# Mutating a nanobody against a bacterial toxin

The target was a bacterial toxin, or possibly one domain of it.

Target sequence: MSEFDWNDEKNLFLEKTRGIGFEDVVFHIHNGDVLDVIRHPDKDRYPNQNIIILNVEGYVYLVPYVKEKGTRFLKTIIPSRKATREYLA

Starting nanobody, numbered sequentially rather than by an antibody scheme: QVQLAETGGGLVQPGGARTLSCAASESISDFELMGWYRQAPGKPRELVAEILFGGRTNYGDSLKGRFTISRDNAANTVNLQMNNLAPEDTALYYCNAGLEVNYELEQYWGQGTQVTVSS

Structure prediction before any mutation:
């Protein structure tokens, strides 16, 4: 089992529209750029989601994921001005 | 409510240039990303260009070099400079903006502005 997995079509979409894909996320996780991991605060809509708070070259991205049998399935990559200010200010 | 308004469309001769502008009801510095998509009749909407808060830009396939996206903070607009236009660039061009709200990216769309390149 891979440590991480994701939907390939979503990955291509993110690369094209945001200039960042899940391979970049994995690189930065292994590079020690994780600032925090939180449970998704909306437990009604997202009862099993966690969020990696990731520093990517001075800007913070939110990376929601679910755990599936030892694999972290990455859902999306969200840039966050608010989190950048909160974690890197 | 976030509102986006596109201007600058119209009829253009092949090889011509045009600048599209997108005005936002809120400060453009509040968005995580802003960009331009286009849709020709019978085709899916596709990315043209986007600019992230930090200034990084991304372009649709084969559009880099002809199209340039930029931010004008003084005018509170995001602009798309289009050069060397061809008939295949004929489409309805939409402004898009994304805002992180409660750990989700909410996206907003303008009405679109038509660019028509004569054949």
């Amino acid at each position: 089992m891979s440590e991480f997995d994701w939907n390939d079509e979503k990955n291509l979409f993110l690369e094209k529209t945001r200039g960042i894909g899940f391979e970049d996320v994995v690189f930065h996780i292994h590079n020690g750029d994780v600032l925090d991991v939180i449970r998704h605060p909306d437990k009604d809509r997202y009862p099993n989601q966690n969020i990696i708070i990731l520093n990517v070259e001075g800007y913070v991205y939110l990376v929601p994921y679910v755990k599936e049998k030892g694999t972290r399935f990455l859902k999306t990559i969200i840039p966050s001005r608010k989190a950048t200010r909160e974690y890197l200010a | 409510q976030v509102q986006l308004a596109e201007t600058g469309g119209g009829l253009v001769q092949p090889g011509g240039a045009r600048t599209l502008s997108c005005a936002a009801s809120e400060s453009i510095s509040d968005f995580e990303l802003m960009g331009w998509y286009r849709q020709a009749p019978g085709k899916p909407r596709e990315l043209v260009a986007e600019i992230l808060f930090g200034g990084r830009t991304n372009y649709g396939d084969s559009l880099k070099g002809r199209f340039t996206i930029s931010r004008d903070n003084a005018a509170n607009t995001v602009n798309l400079q289009m050069n060397n236009l061809a008939p295949e660039d004929t489409a309805l061009y939409y402004c898009n903006a994304g805002l992180e709200v409660n750990y989700e990216l909410e996206q907003y769309w303008g009405q679109g502005t038509q660019v028509t390149v004569s054949s």

All structures and binding outcomes here were computed predictions, not laboratory measurements.

## Design 1: E32D/E104F

In CDR1, Glu32 lay against the toxin's Pro79, Ser80 and Arg81, hydrogen-bonding to Tyr59 and the Arg81 backbone. In CDR3, Glu104 formed a salt bridge with toxin Arg45 and a hydrogen bond with Tyr46.

Predicted binding barely changed, so the starting nanobody remained the working design. Asp32 kept the backbone bond but lost Tyr59, and Phe104 only grazed the toxin. A new bond from the binder's Gly54 backbone to toxin Tyr59 may have compensated.

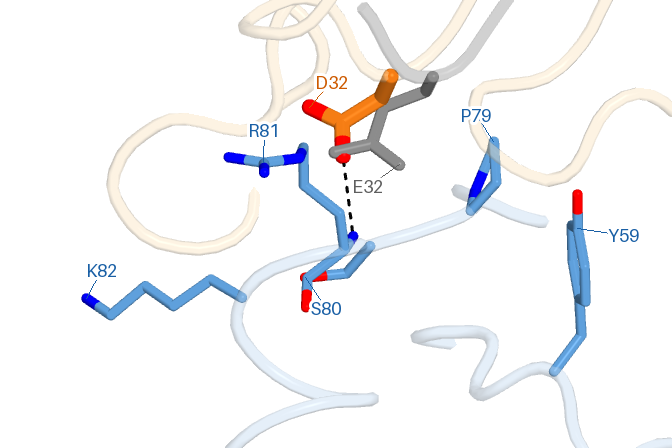
E32D near toxin Tyr59 and Arg81, with the old side chain gray, the new one orange and toxin residues blue. In every panel, a dashed line is a polar contact in that particular model; a bond that most other predictions lack is treated as absent in the text.

## Design 2: L52V

Leu52 in CDR2 only brushed toxin Arg18 and Tyr61. Valine was predicted to be harmless, but was not kept. It made similarly faint contact with toxin Thr17 and Arg18, suggesting that this position contributed little.

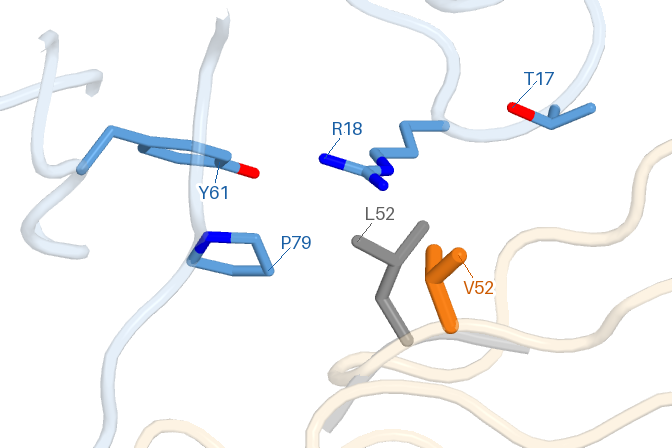
L52V beside toxin Thr17, Arg18 and Tyr61.

## Design 3: N102S/Y103L

In CDR3, Asn102 skimmed toxin His40, while Tyr103 covered a hydrophobic patch of Ile38, Pro41, Ile51 and Leu62.

The pair was expected to reduce affinity sharply and was discarded. Ser102 made no lasting contact, and Leu103 no longer reached Ile38. The patch probably suited a broad aromatic ring, although neither mutation was tried alone.

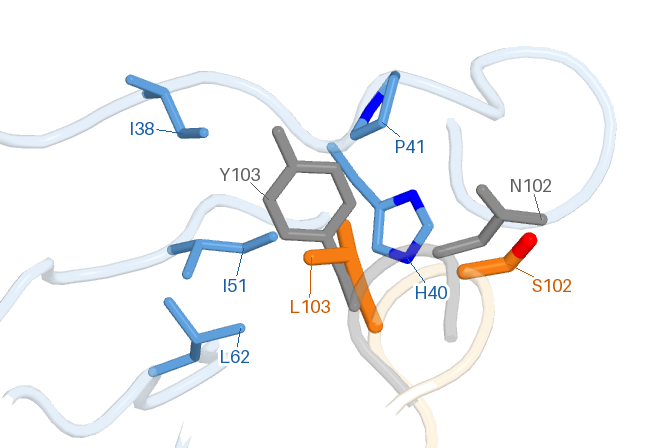
N102S/Y103L with toxin Ile38, His40, Pro41, Ile51 and Leu62.

## Design 4: F53R/E100Y

Phe53 in CDR2 rested on toxin Tyr59 and Arg81. Glu100 in CDR3 fitted against toxin Leu62, Ile78 and Ser80, hydrogen-bonding to the serine.

These mutations were predicted to impair binding severely and were dropped. No reliable bound structure emerged. Arginine may have repelled Arg81, or tyrosine may have crowded the glutamate's site.

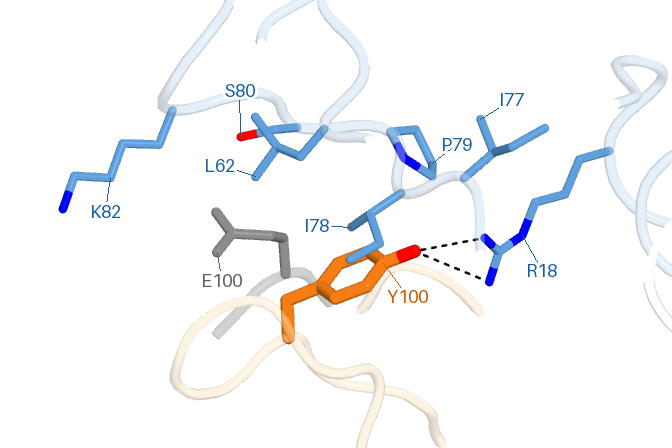
E100Y among toxin Leu62, Ile78 and Ser80.

## Design 5: E32D/F53I

The binder's Glu32 and Phe53 both engaged toxin Tyr59 and Arg81. Shrinking both was predicted to weaken binding greatly, and the working design stood. Asp32 lost the Tyr59 bond, and Ile53 scarcely reached either partner. Since E32D was tolerated in design 1, albeit in different company, losing the aromatic ring was the likelier cause.

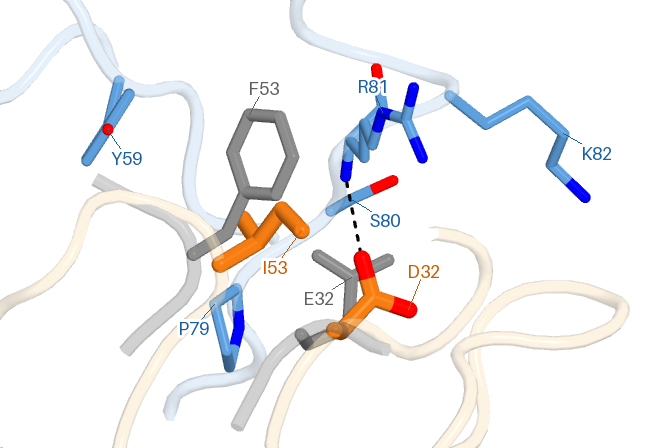
E32D/F53I near toxin Tyr59, Pro79 and Arg81.

## Design 6: E50D/E104V

Glu50 in CDR2 touched toxin Thr17 and hydrogen-bonded to the Arg18 backbone, while the binder's Glu104 held toxin Arg45 and Tyr46.

The combination was expected to enhance affinity and became the working design. Asp50 barely reached Thr17, and Val104 retained only packing against Tyr46. The lost polar bonds were apparently dispensable, but the contacts did not explain the gain.

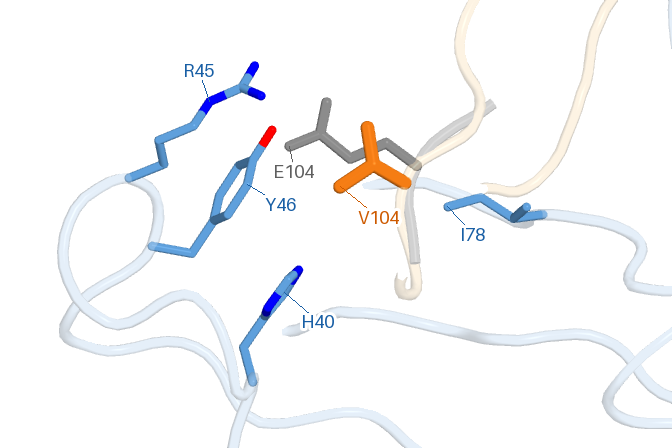
E104V beside toxin Arg45 and Tyr46.

## Design 7: L33D/E100Y

Leu33 in CDR1 leaned on toxin Arg18, and the binder's Glu100 still bonded to toxin Ser80. Predicted to be very harmful, the pair was rejected. The nanobody could not be placed with confidence, as in design 4, which cast suspicion on the shared E100Y without isolating it.

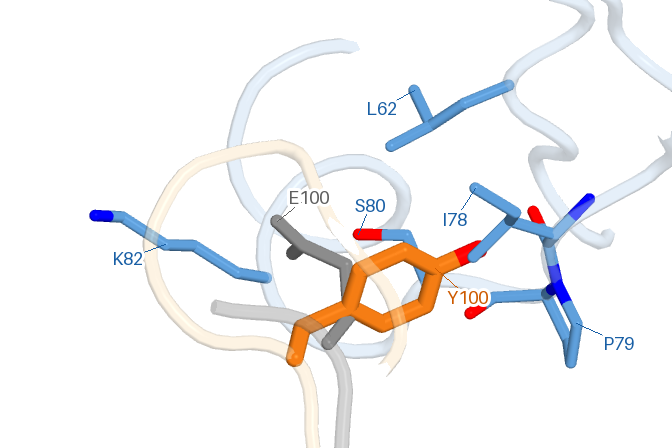
E100Y laid onto the earlier design's pose, near toxin Leu62, Ile78 and Ser80.

## Design 8: S29Y/L33E

In CDR1, Ser29 bonded through its backbone to toxin Arg81, and Leu33 lay against toxin Arg18.

A large predicted loss of affinity ruled this pair out. Tyr29 kept the backbone bond and Glu33 gained a salt bridge to Arg18, but the binder's Asp30 lost its backbone bond to Arg81. The new charge pair may not have repaid the cost of stripping water from glutamate, or tyrosine may have disturbed the loop.

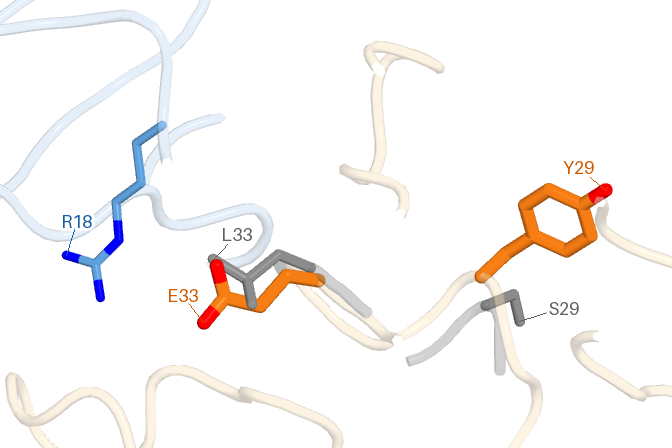
S29Y/L33E with toxin Arg18.

## Design 9: F53E/L99K

The binder's Phe53 sat against toxin Tyr59 and Arg81, whereas Leu99 in CDR3 had no stable toxin contact.

Together the mutations were predicted to strengthen binding, and both joined the working design. Glu53 hydrogen-bonded to Tyr59 and formed a salt bridge with Arg81 while still packing against it. Lys99 found no steady partner. Charge complementarity at position 53 was a plausible explanation, though an indirect effect of lysine remained possible.

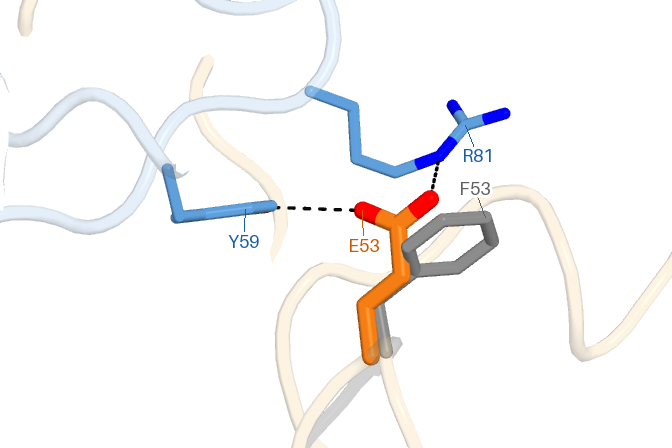
F53E beside toxin Tyr59 and Arg81.

## Design 10: E53S/E100G

This design removed two binder carboxylates: Glu53, paired with toxin Tyr59 and Arg81, and Glu100, bonded to toxin Ser80. It was predicted to impair binding heavily and was set aside. The bound arrangement was too uncertain to interpret, but such small residues probably could not reach the former partners, and glycine may have loosened CDR3.

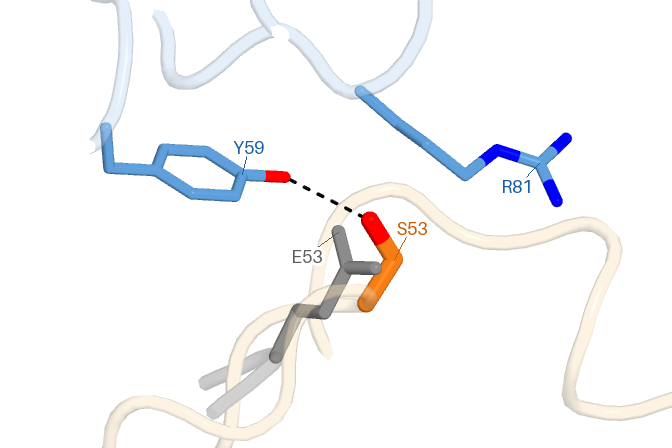
E53S near toxin Tyr59 and Arg81.

## Design 11: E53I

Here only the binder's Glu53, the partner of toxin Tyr59 and Arg81, changed. Isoleucine was expected to reduce affinity, so glutamate stayed. Ile53 still touched Arg81 but could form neither the salt bridge nor the hydrogen bond, suggesting that packing alone served this site less well.

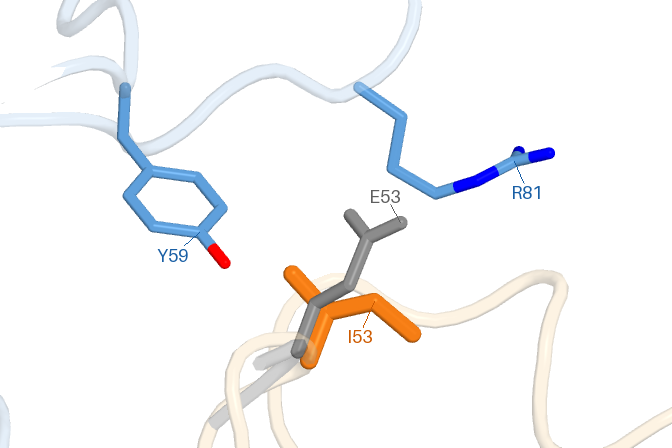
E53I with toxin Tyr59 and Arg81.

## Design 12: F31E

Phe31 in CDR1 made only glancing contact with toxin Arg81. Its replacement was predicted to be highly harmful and was not adopted. Glu31 had no persistent toxin contact, and the binder's Glu53 and Asp61 lost their bonds to toxin Tyr59 and Lys16, respectively. The ring may have supported the loop's shape.

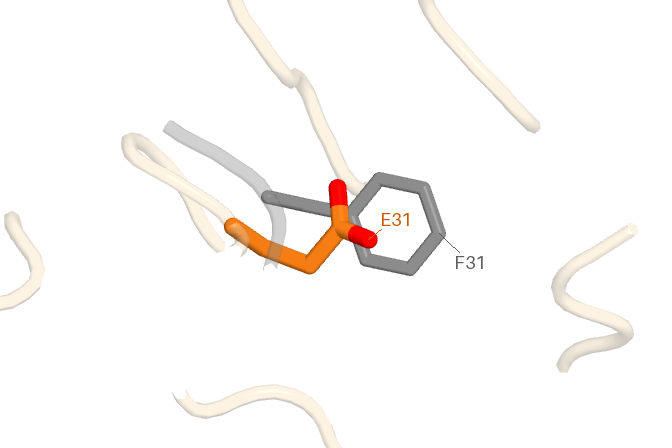
F31E, with no toxin residue close enough to be drawn.

## Design 13: E100A/L105W

In CDR3, Glu100 contacted toxin Leu62, Ile78 and Ser80, and Leu105 also touched Ile78.

The pair was predicted to weaken binding substantially and was discarded. Trp105 spread across toxin Arg18, Ile78 and Pro79, while Ala100 lost the Ser80 bond and most of its packing. Broader contact at position 105 apparently could not replace the glutamate, and the added bulk may itself have hurt.

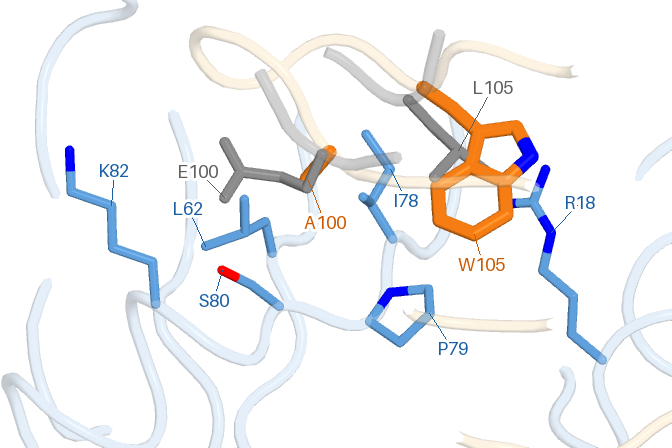
E100A/L105W among toxin Arg18, Ile78, Pro79 and Ser80.

## Design 14: N58I

Asn58 in CDR2 hydrogen-bonded to the backbone of toxin Thr17. This single mutation was predicted to improve binding and entered the working design.

Ile58 settled against toxin Lys16, and the binder's Leu33 reached toxin Pro79, although its Glu53 lost the Tyr59 hydrogen bond and Arg81 packing. Nonpolar contact with lysine's long carbon chain may have outweighed those losses.

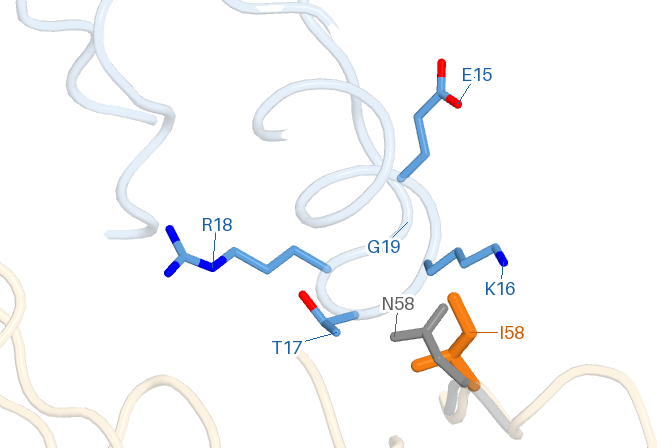
N58I beside toxin Lys16 and Thr17.

## Design 15: D50L/L52F

In CDR2, Asp50 grazed toxin Thr17, and Leu52 by now rested on toxin Arg18. Expected affinity stayed about level, and neither mutation was retained. Leu50 packed against Thr17 and Phe52 against Arg18, but the binder's Leu33 and Leu47 lost their packing, perhaps cancelling any benefit.

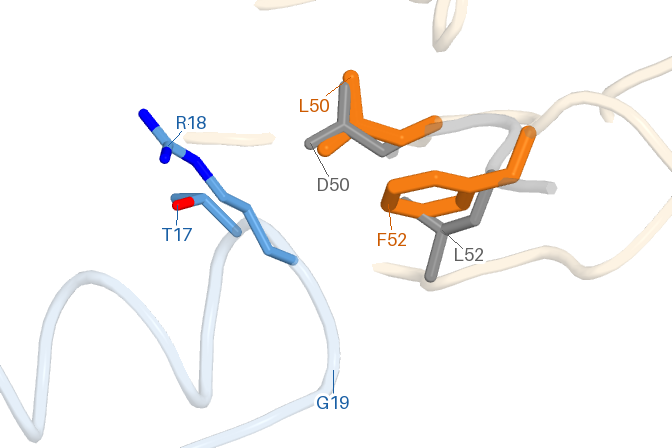
D50L/L52F near toxin Thr17, Arg18 and Gly19.

## Design 16: S29T/L33Y

The binder's Ser29 used its backbone to bond to toxin Arg81, and its Leu33 touched toxin Arg18 and Pro79.

The pair was predicted to be neutral, leaving the working design unchanged. Thr29 preserved the backbone bond, and Tyr33 both packed against and hydrogen-bonded to Arg18. Lost contact between binder Ile58 and toxin Lys16 may have offset the new bonds.

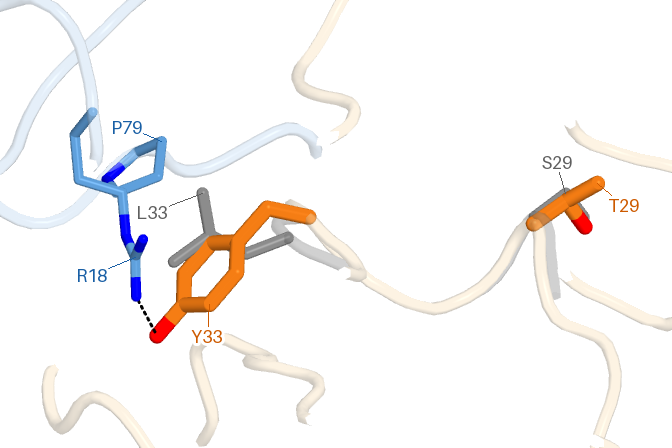
S29T/L33Y with toxin Arg18 and Pro79.

## What the predictions favored

The best was design 14, carrying E50D/F53E/N58I/L99K/E104V. It was predicted to bind far better than the starting nanobody.

Final sequence: QVQLAETGGGLVQPGGARTLSCAASESISDFELMGWYRQAPGKPRELVADILEGGRTIYGDSLKGRFTISRDNAANTVNLQMNNLAPEDTALYYCNAGKEVNYVLEQYWGQGTQVTVSS

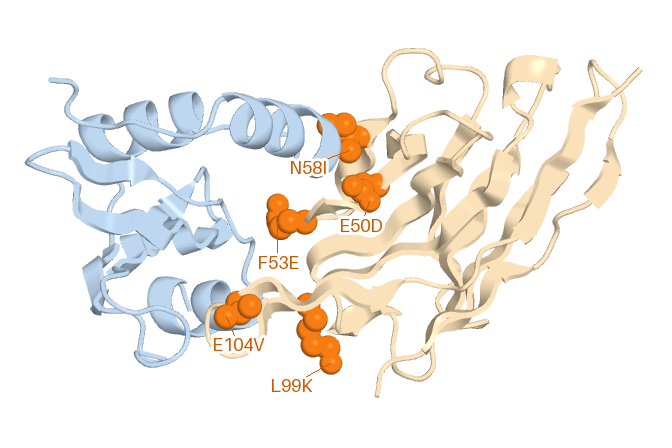
The final complex, with the toxin pale blue, the nanobody pale orange and the mutated side chains as orange spheres.

In CDR3, the predictions favored aromatic Tyr103 on the toxin's hydrophobic patch and Glu100 bonded to toxin Ser80, although both were changed only in pairs. Nonpolar Val104 and Leu105 sufficed against toxin Tyr46 and Ile78.

Around toxin Tyr59 and Arg81, the binder kept Glu32 and the Ser29 backbone bond. Glutamate was preferred at position 53, even though its remaining contact in the final model was packing against Tyr59. The toxin's Lys16 to Arg18 stretch took largely nonpolar contacts from binder Leu33, Leu52 and Ile58 and framework Tyr37 and Leu47, plus a salt bridge from Asp61.

The predictions argued against replacing binder Glu100, shrinking Tyr103, or placing acids at positions 31 and 33, though only position 31 was tested alone. They also cautioned against assuming that a new salt bridge meant higher predicted affinity, or that a residue with little toxin contact was free to change.